User: The target is a MurR/RpiR family transcriptional regulator from Alcaligenes.

Target sequence: MVTTKRTRRISPEAESPRSTPQAMLARIRSLLLTMGVASQRIGEFVINYPAEVVHMSVSEVAERTQCSEGSVVGFCKLLGATGFQQLKISLAQQIVQPVQ

Starting nanobody, numbered sequentially: QVQLQESGGGLVQAGGSLRLSCAASGSSFRILNAGWYRQAPGKQRELVAHSYSVINTKYADSVKGRFTISRDNAKNTVYLQMNSLKPEDTAVYYCNAKILIRSGSEYNYWGQGTQVTVSS

The predicted pose of the binder on its target:
């Protein structure tokens, strides 16, 4: 897999944010402790269950973490995702790619 | 940087109860998941209970219905409630936790263990 997507940016080392799917779980881990309590609960759940989250709705994640749906959407935005569907796509790509 | 300390072990008669605690201490961490393992003399360490979330917990078949794991994130403490204890539950009980630290790294930590002895 090439480390660079050439859809929007010129140089692989100049820096636009990487949109590679392998970064999403690492991004969650690196940011988790800077987040508020609700987002930490959501991030913990995602780190522990990334494959399950790929198949859940916003409502299901909110119920499983005892958070609001707004908190789940806010969590996704903190990570630079446009919403929960983008987060799920990023997780799904990472899970499929590194798991044999 | 993070330390796990078990407590609550001791001697108890068969049919009795104990509550084990595992307190995590340190700065800037979160417990991602945690569990209890035990080792009797001459045996391999075995799973007792491991909690991956409020809704997903794994128990050894030999303890199901008798033991309950729980976690208090405000106190960074993991508990094992042990009811209806049997002599075969006699072992050293170890806490294990996967812990995220501020750098984004995850580490598995083990406590030093607490002895549980169940007399007939």
């Amino acid at each position: 897999m090439v480390t660079t997507k050439r859809t929007r940016r010129i140089s692989p080392e100049a820096e636009s944010p990487r949109s590679t799917p392998q970064a999403m779980l690492a991004r969650i881990r690196s940011l988790l402790l800077t987040m508020g309590v609700a987002s930490q609960r959501i991030g913990e759940f995602v780190i522990n269950y990334p494959a399950e989250v790929v198949h859940m709705s916003v409502s299901e994640v909110a119920e499983r973490t005892q958070c609001s749906e707004g908190s789940v959407v806010g969590f996704c935005k903190l990570l630079g995702a446009t919403g929960f569907q983008q987060l799920k796509i990023s997780l799904a790509q990472q899970i499929v790619q590194p798991v044999q | 940087q993070v330390q796990l300390q078990e407590s609550g072990g001791g001697l108890v008669q068969a049919g009795g109860s104990l509550r084990l605690s595992c307190a995590a201490s340190g700065s800037s961490f979160r417990i991602l998941n945690a569990g209890w393992y035990r080792q009797a003399p001459g045996k391999q360490r075995e799973l007792v209970a491991h909690s991956y979330s409020v809704i997903n917990t794994k128990y050894a078949d030999s303890v199901k219905g008798r033991f309950t794991i729980s976690r208090d994130n405000a106190k960074n403490t993991v508990y094992l409630q042990m009811n209806s204890l049997k002599p075969e539950d006699t072992a050293v009980y170890y806490c294990n936790a996967k812990i995220l630290i501020r750098s984004g790294s995850e580490y598995n930590y083990w406590g030093q263990g607490t002895q549980v002895t169940v007399s007939s």

Reply: All structures and binding effects here are computed rather than measured, and may be mistaken.

User: The first mutant carries S28T, K58D and R102L. Binder Ser28 grazes target Leu33, Arg102 grazes target Ser30 and Leu33, and Lys58 has no stable contact. Which way, if any, would predicted binding move?

Reply: Upward, so all three mutations are kept. Thr28 and Leu102 both pack against target Leu33, while Asp58 makes no lasting contact. Covering that leucine with nonpolar groups probably helps, though no single mutation can be credited.

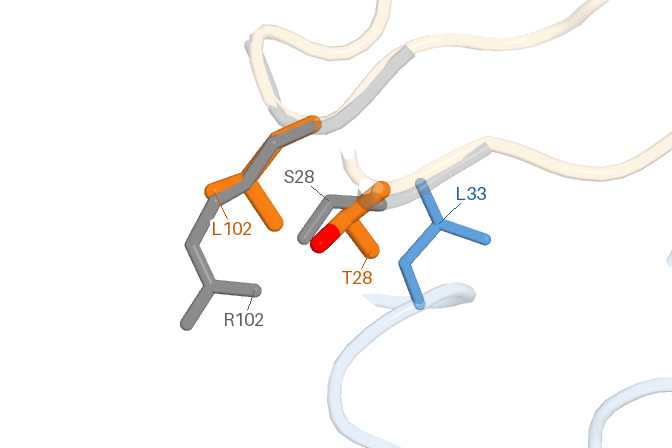
R102L and S28T near target Leu33, with old side chains gray, new ones orange and target residues blue. Dashes in these pictures mark polar contacts in a single prediction; some don't hold up in repeat predictions, and the text doesn't count them.

User: Do L32V, L100V and L102S improve predicted binding? Binder Leu32 rests on target Glu44 and Ile47, its backbone hydrogen-bonding to Asn48. Leu100 lies against target Arg29 and Leu32, and Leu102 against target Leu33.

Reply: No, they make it far worse, and no reliable pose emerges. Shortening all three leucines probably strips away nonpolar packing.

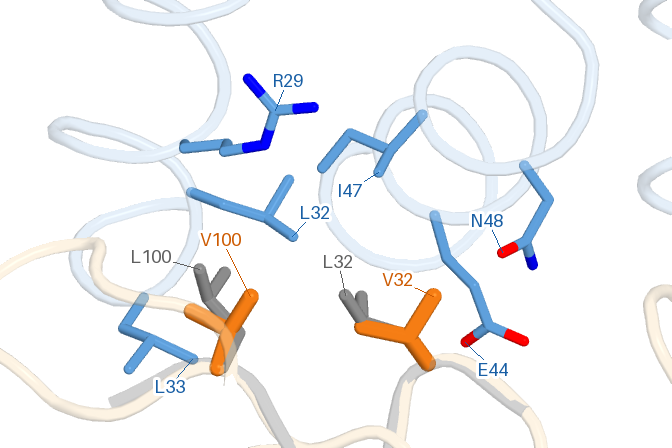
L32V and L100V overlaid on the earlier pose, near target Arg29, Leu32 and Ile47.

User: How would N56E and E106A change modelled engagement? Binder Asn56 packs against and hydrogen-bonds to target Tyr49, and Glu106 packs and forms a salt bridge with target Arg29.

Reply: They weaken it. Neither new residue holds a contact. Alanine cannot pair with arginine, and glutamate may be too long to sit as asparagine does.

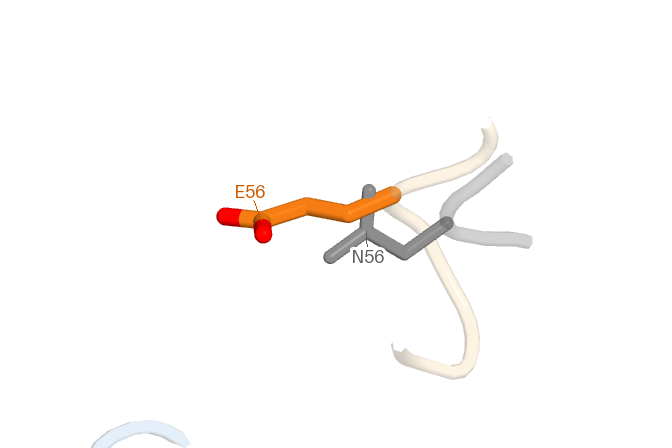
N56E, with the old binder overlaid on the new pose and no target residue nearby.

User: Indicate whether Y52I, V54L and I55P raise, lower or preserve predicted binding. In CDR2, Tyr52 lies against target Tyr49 and bonds through its backbone to Asn48, Val54 brushes target Gln66, and Ile55 leans on target Arg64.

Reply: They raise it and are carried forward. The pose shifts: Ile52 packs against target Asn48 and Tyr49, Leu54 and Pro55 have no stable contacts, and binder Leu32 leaves target Glu44. These contacts don't explain the gain, though proline might stiffen the loop usefully.

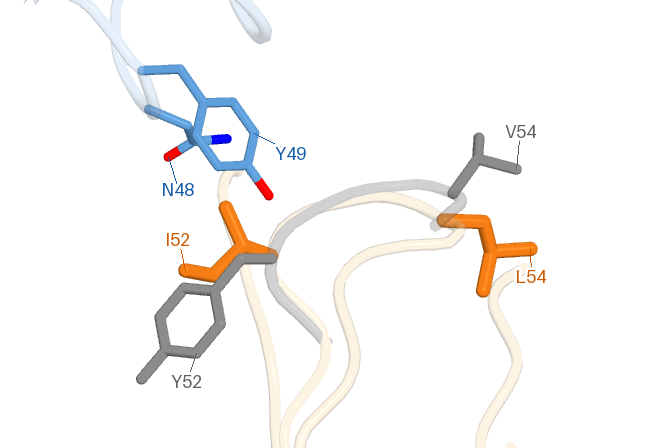
Y52I and V54L near target Asn48 and Tyr49, with the old binder overlaid on the new pose.

User: In what direction would E106W and N108I move predicted binding? Binder Glu106 pairs with target Arg29, while Asn108 has no regular partner.

Reply: Sharply downward, with no dependable pose. Tryptophan removes the charge facing Arg29, a likely cost, though Ile108 may contribute.

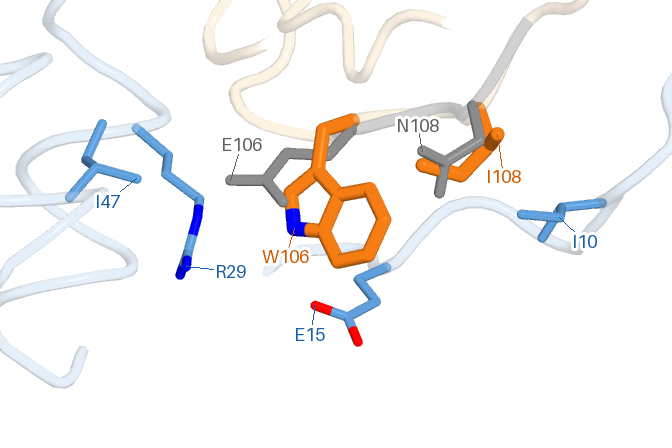
E106W and N108I overlaid on the earlier pose, near target Arg29 and Ile47.

User: Do F29L and N56D improve predicted binding? Binder Phe29 skims target Leu33, and Asn56 packs against and hydrogen-bonds to target Tyr49.

Reply: Yes, and this mutant becomes the best design so far. Leu29 still only skims Leu33. Asp56 keeps the Tyr49 bond and adds a salt bridge to target Arg64, plausibly because it offers asparagine's shape with a negative charge.

The pose also shifts. Binder Ile52 trades packing on target Asn48 for a backbone hydrogen bond, Ser53 settles against that asparagine, and the Leu54 backbone bonds to target Glu44.

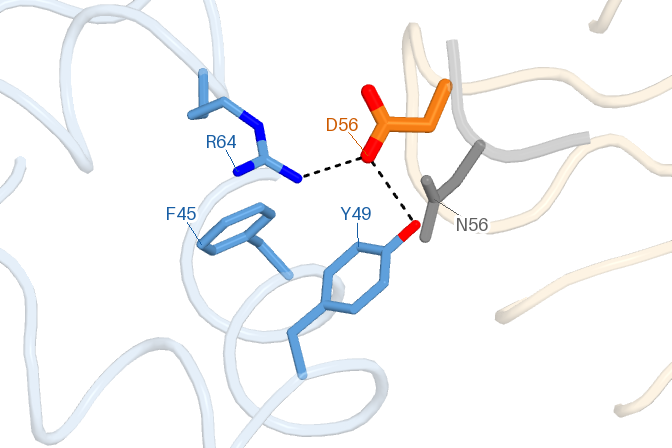
N56D beside target Phe45, Tyr49 and Arg64.

User: How would L29F, R30K and D56I change modelled engagement? Binder Leu29 grazes target Leu33, Arg30 packs and hydrogen-bonds with target Gln40 and pairs with Glu44, and Asp56 holds target Tyr49 and Arg64.

Reply: They weaken it greatly, leaving the pose uncertain. Isoleucine cannot make aspartate's polar bonds, and lysine may not span both of arginine's partners. Phe29 appears in earlier designs that dock, so it is less suspect.

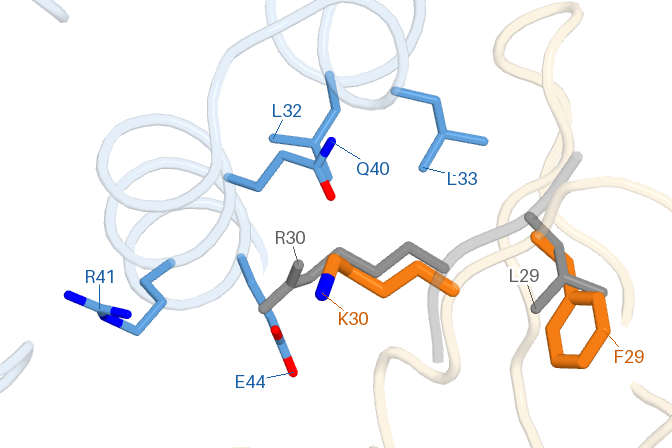
R30K and L29F near target Leu33, Gln40 and Glu44.

User: Do S53L, P55G and G104R raise, lower or preserve predicted binding? Binder Ser53 hydrogen-bonds to target Glu44 and nestles against Phe45, Asn48 and Tyr49. Pro55 now rests on target Gln66, and Gly104 brushes target Arg29 and Ser30.

Reply: They lower it steeply, with no convincing pose. Leucine may overfill serine's niche, glycine may loosen CDR2, and Arg104 could repel target Arg29.

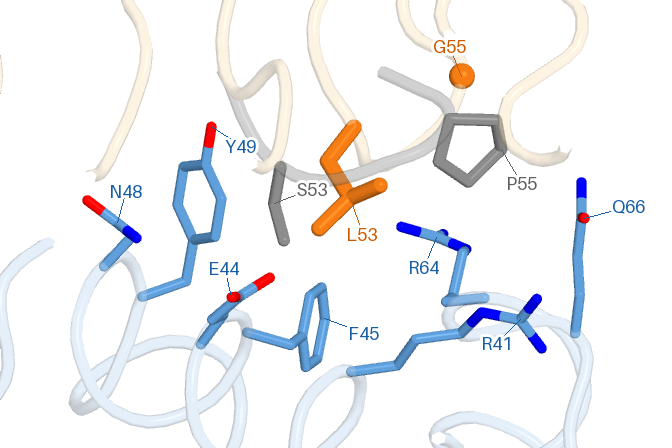
S53L and P55G near target Glu44, Phe45, Tyr49 and Gln66.

User: Which way would L32W, L54D and L100F move predicted binding? Binder Leu32 touches target Glu44, Ile47 and Asn48, the Leu54 backbone bonds to target Glu44, and Leu100 covers target Arg29 and Leu32.

Reply: Far downward, and the binder finds no clear placement. The aromatic rings may be too bulky, and Asp54 would bring negative charge near target Glu44.

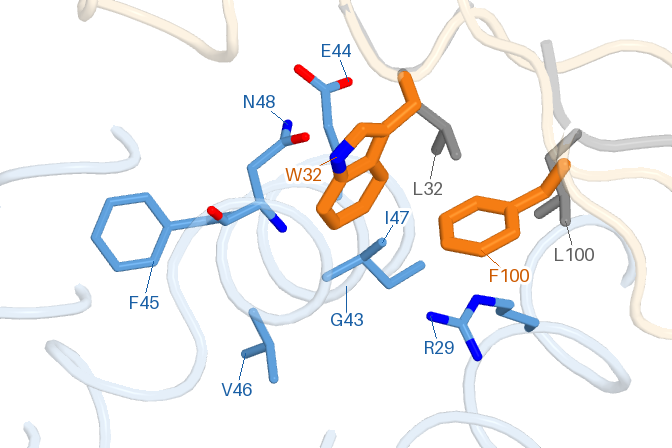
L32W and L100F overlaid on the earlier pose, near target Arg29, Glu44 and Ile47.

User: Do R30I, L32T and I52L improve predicted binding? Binder Arg30 holds target Gln40 and Glu44, Leu32 packs against target Glu44 and Ile47, and Ile52 meets target Asn48 and Tyr49.

Reply: No, it becomes much worse, with no trustworthy pose. Isoleucine forfeits arginine's salt bridge and hydrogen bond, and threonine probably covers Ile47 poorly.

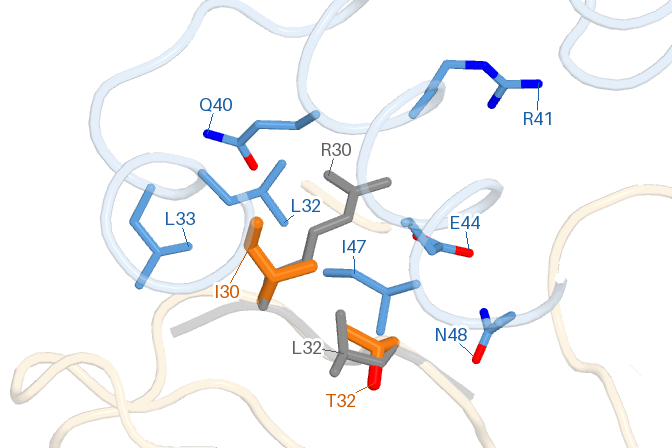
R30I and L32T overlaid on the earlier pose, near target Gln40, Glu44 and Ile47.

User: How would L32M, I52L and S53G change modelled engagement? Binder Leu32 and Ile52 pack against target Ile47 and Tyr49 respectively, both backbones bonding to Asn48. Ser53 hydrogen-bonds to target Glu44.

Reply: They leave it about unchanged and are not kept. Met32 retains leucine's contacts and also reaches target Leu32, Leu52 preserves isoleucine's, and Gly53 only brushes target Glu44. Binder Leu54 gains packing on target Thr65 but loses its Glu44 bond, while binder Asn33 and Pro55 release target Asn48 and Gln66.

Gains and losses may cancel. Since Leu52 is tolerated here, the previous mutant probably suffers at position 30 or 32.

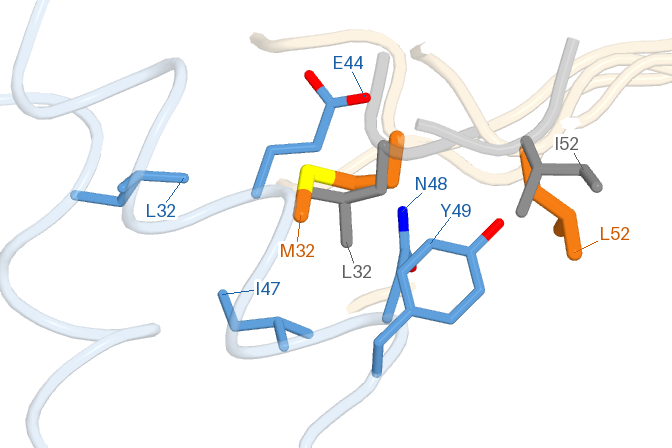
L32M and I52L near target Leu32, Ile47, Asn48 and Tyr49.

User: Indicate whether R30Y, S53N and G104Q raise, lower or preserve predicted binding. Binder Arg30 pairs with target Glu44, Ser53 bonds to that same glutamate, and Gly104 skims target Arg29 and Ser30.

Reply: They lower it drastically, and the pose is unresolved. Tyrosine lacks arginine's charge, and the larger residues at 53 and 104 may crowd the interface.

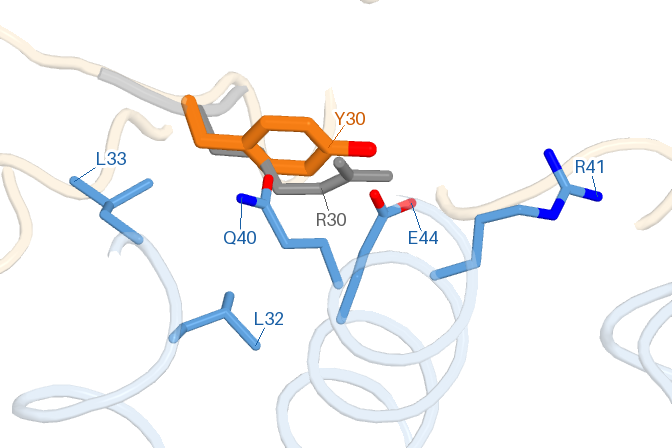
R30Y overlaid on the earlier pose, near target Gln40 and Glu44.

User: In what direction would P55L, D56M and L100D move predicted binding? Binder Pro55 touches target Gln66, Asp56 bonds to target Tyr49 and Arg64, and Leu100 packs against target Arg29 and Leu32.

Reply: Steeply downward, without a credible pose. Methionine cannot form the Arg64 salt bridge, and Asp100 probably suits the neighboring target leucine poorly, despite the arginine nearby.

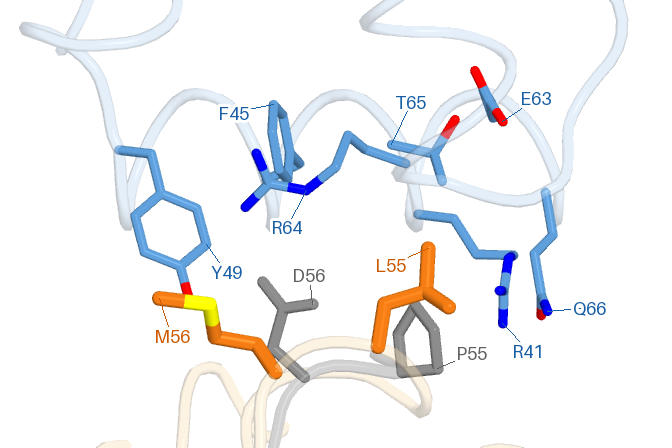
D56M and P55L overlaid on the earlier pose, near target Tyr49, Arg64 and Gln66.

User: Do D56K and L100Y improve predicted binding? Binder Asp56 pairs with target Arg64, and Leu100 lies against target Arg29 and Leu32.

Reply: No, they make it far worse, and no firm pose appears. Lysine likely turns attraction to Arg64 into repulsion, and tyrosine may not fit leucine's space.

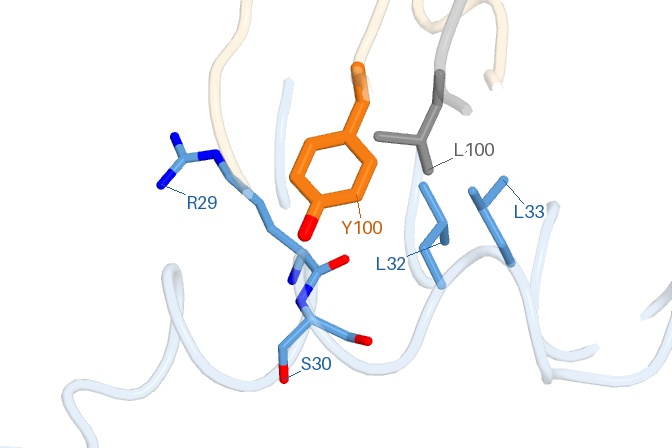
L100Y near target Arg29, Ser30, Leu32 and Leu33.

User: How would L32Q and G104L change modelled engagement? Binder Leu32 rests on target Glu44 and Ile47, and Gly104 lightly touches target Arg29 and Ser30.

Reply: They weaken it severely, leaving no reliable pose. Glutamine resembles the tolerated methionine in size, so its polarity may be the trouble beside Ile47. Losing glycine could also distort CDR3.

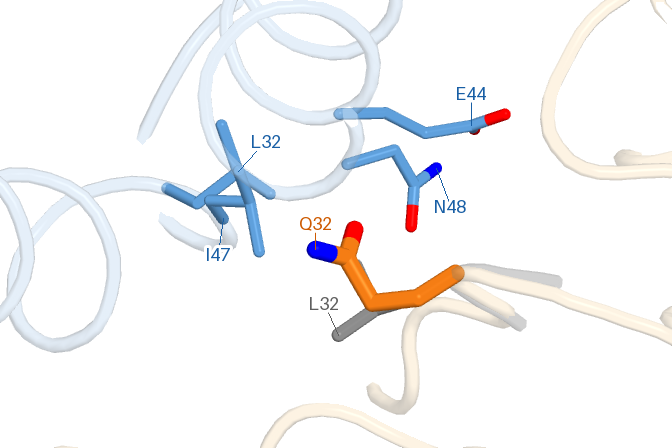
L32Q overlaid on the earlier pose, near target Glu44, Ile47 and Asn48.

User: Do L29I, L32Q and E106R raise, lower or preserve predicted binding? Binder Leu29 grazes target Leu33, Leu32 covers target Ile47, and Glu106 pairs with target Arg29.

Reply: They lower it greatly, and the placement is uncertain. Gln32 again puts an amide against a nonpolar neighbor, and Arg106 probably repels target Arg29.

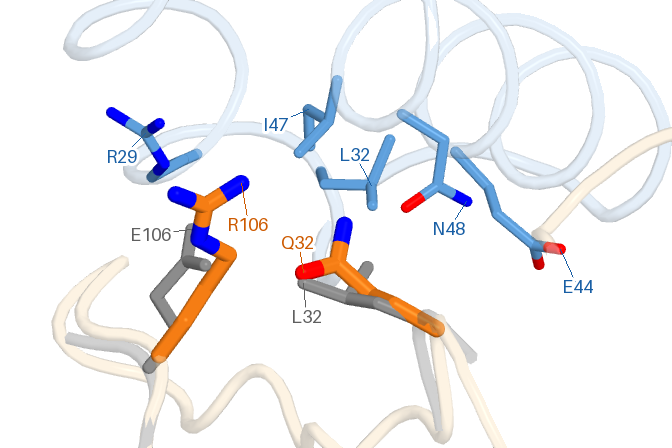
L32Q and E106R overlaid on the earlier pose, near target Arg29 and Ile47.

User: Which way would R30N, D56E and L100Q move predicted binding? Binder Arg30 holds target Gln40 and Glu44, Asp56 holds target Tyr49 and Arg64, and Leu100 packs against target Arg29 and Leu32.

Reply: Far downward, with no dependable pose. Asparagine lacks arginine's reach and charge, and glutamine makes a nonpolar contact polar. Glu56 keeps the charge, but its lack of contacts in the earlier N56E mutant suggests that length matters too.

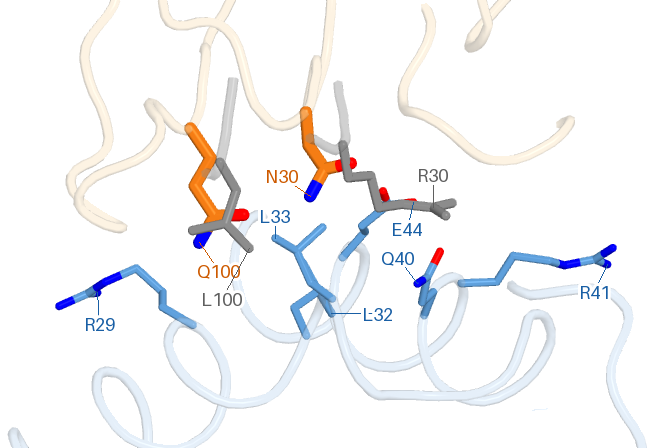
R30N and L100Q near target Arg29, Leu32, Gln40 and Glu44.

User: Do I31P, S53R and L100F improve predicted binding? Binder Ile31 brushes target Glu44, Ser53 tucks against target Phe45, Asn48 and Tyr49, and Leu100 meets target Arg29 and Leu32.

Reply: No, they make it much worse, and no clear pose forms. Proline may bend CDR1, while arginine and phenylalanine may be too large for their sites.

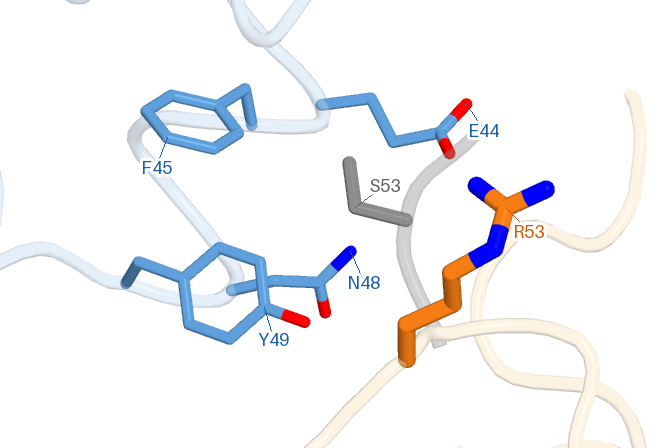
S53R overlaid on the earlier pose, near target Glu44, Phe45, Asn48 and Tyr49.

User: How would G104N and E106D change modelled engagement? Binder Gly104 skims target Arg29 and Ser30, while Glu106 both packs and forms a salt bridge with that arginine.

Reply: They weaken it greatly. Asn104 packs against target Ser30, and Asp106 keeps the salt bridge but loses the packing. Binder Arg30 gains contact with target Leu32, while Ser53 loses its bond to target Glu44 and its packing on Asn48. The shorter acid or the loss of glycine may unsettle the fit, though the contacts only partly explain so large a drop.

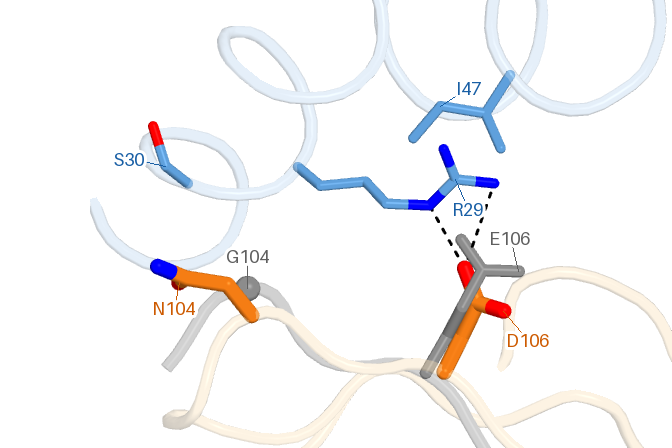
E106D and G104N near target Arg29, Ser30 and Ile47.

User: Which design is best overall?

Reply: The one combining S28T, F29L, Y52I, V54L, I55P, N56D, K58D and R102L. It is predicted to bind far better than the start, with moderate confidence in its interface.

Final sequence: QVQLQESGGGLVQAGGSLRLSCAASGSTLRILNAGWYRQAPGKQRELVAHSISLPDTDYADSVKGRFTISRDNAKNTVYLQMNSLKPEDTAVYYCNAKILILSGSEYNYWGQGTQVTVSS

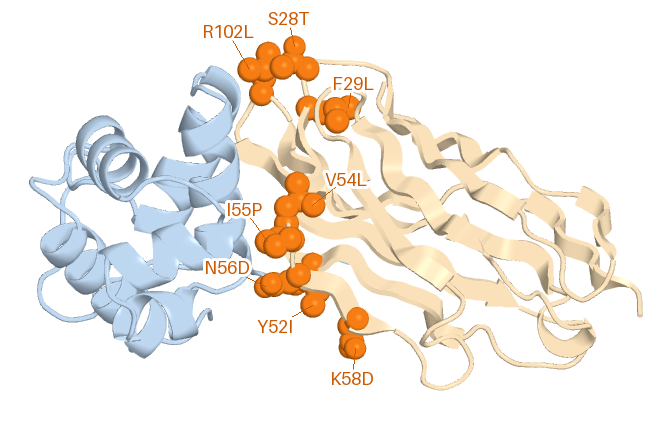
The final complex, with the target pale blue, the binder pale orange and changed side chains as orange spheres.

User: What does this target want from a binder?

Reply: The predictions favor matched charges along its largely helical face: binder Arg30 and framework Arg71 against target Glu44, Asp56 against target Arg64 and Tyr49, and Glu106 against target Arg29. Length appears to matter, with the shorter acid preferred at 56 and the longer at 106.

They also favor medium-sized nonpolar side chains: leucine or methionine at binder position 32 against target Ile47, isoleucine or leucine at 52 against target Tyr49, and Leu100 and Leu102 against target Leu32 and Leu33. Target Asn48 takes hydrogen bonds from binder Asn33 and the backbones of 32 and 52. Small residues suit binder positions 53 and 104, with serine and glycine in the best design.

Because the mutations come in groups, individual preferences remain inferences. The predictions argue against removing or reversing the paired charges, enlarging 53 or 104, and placing polar, aromatic or shorter side chains at 32 and 100.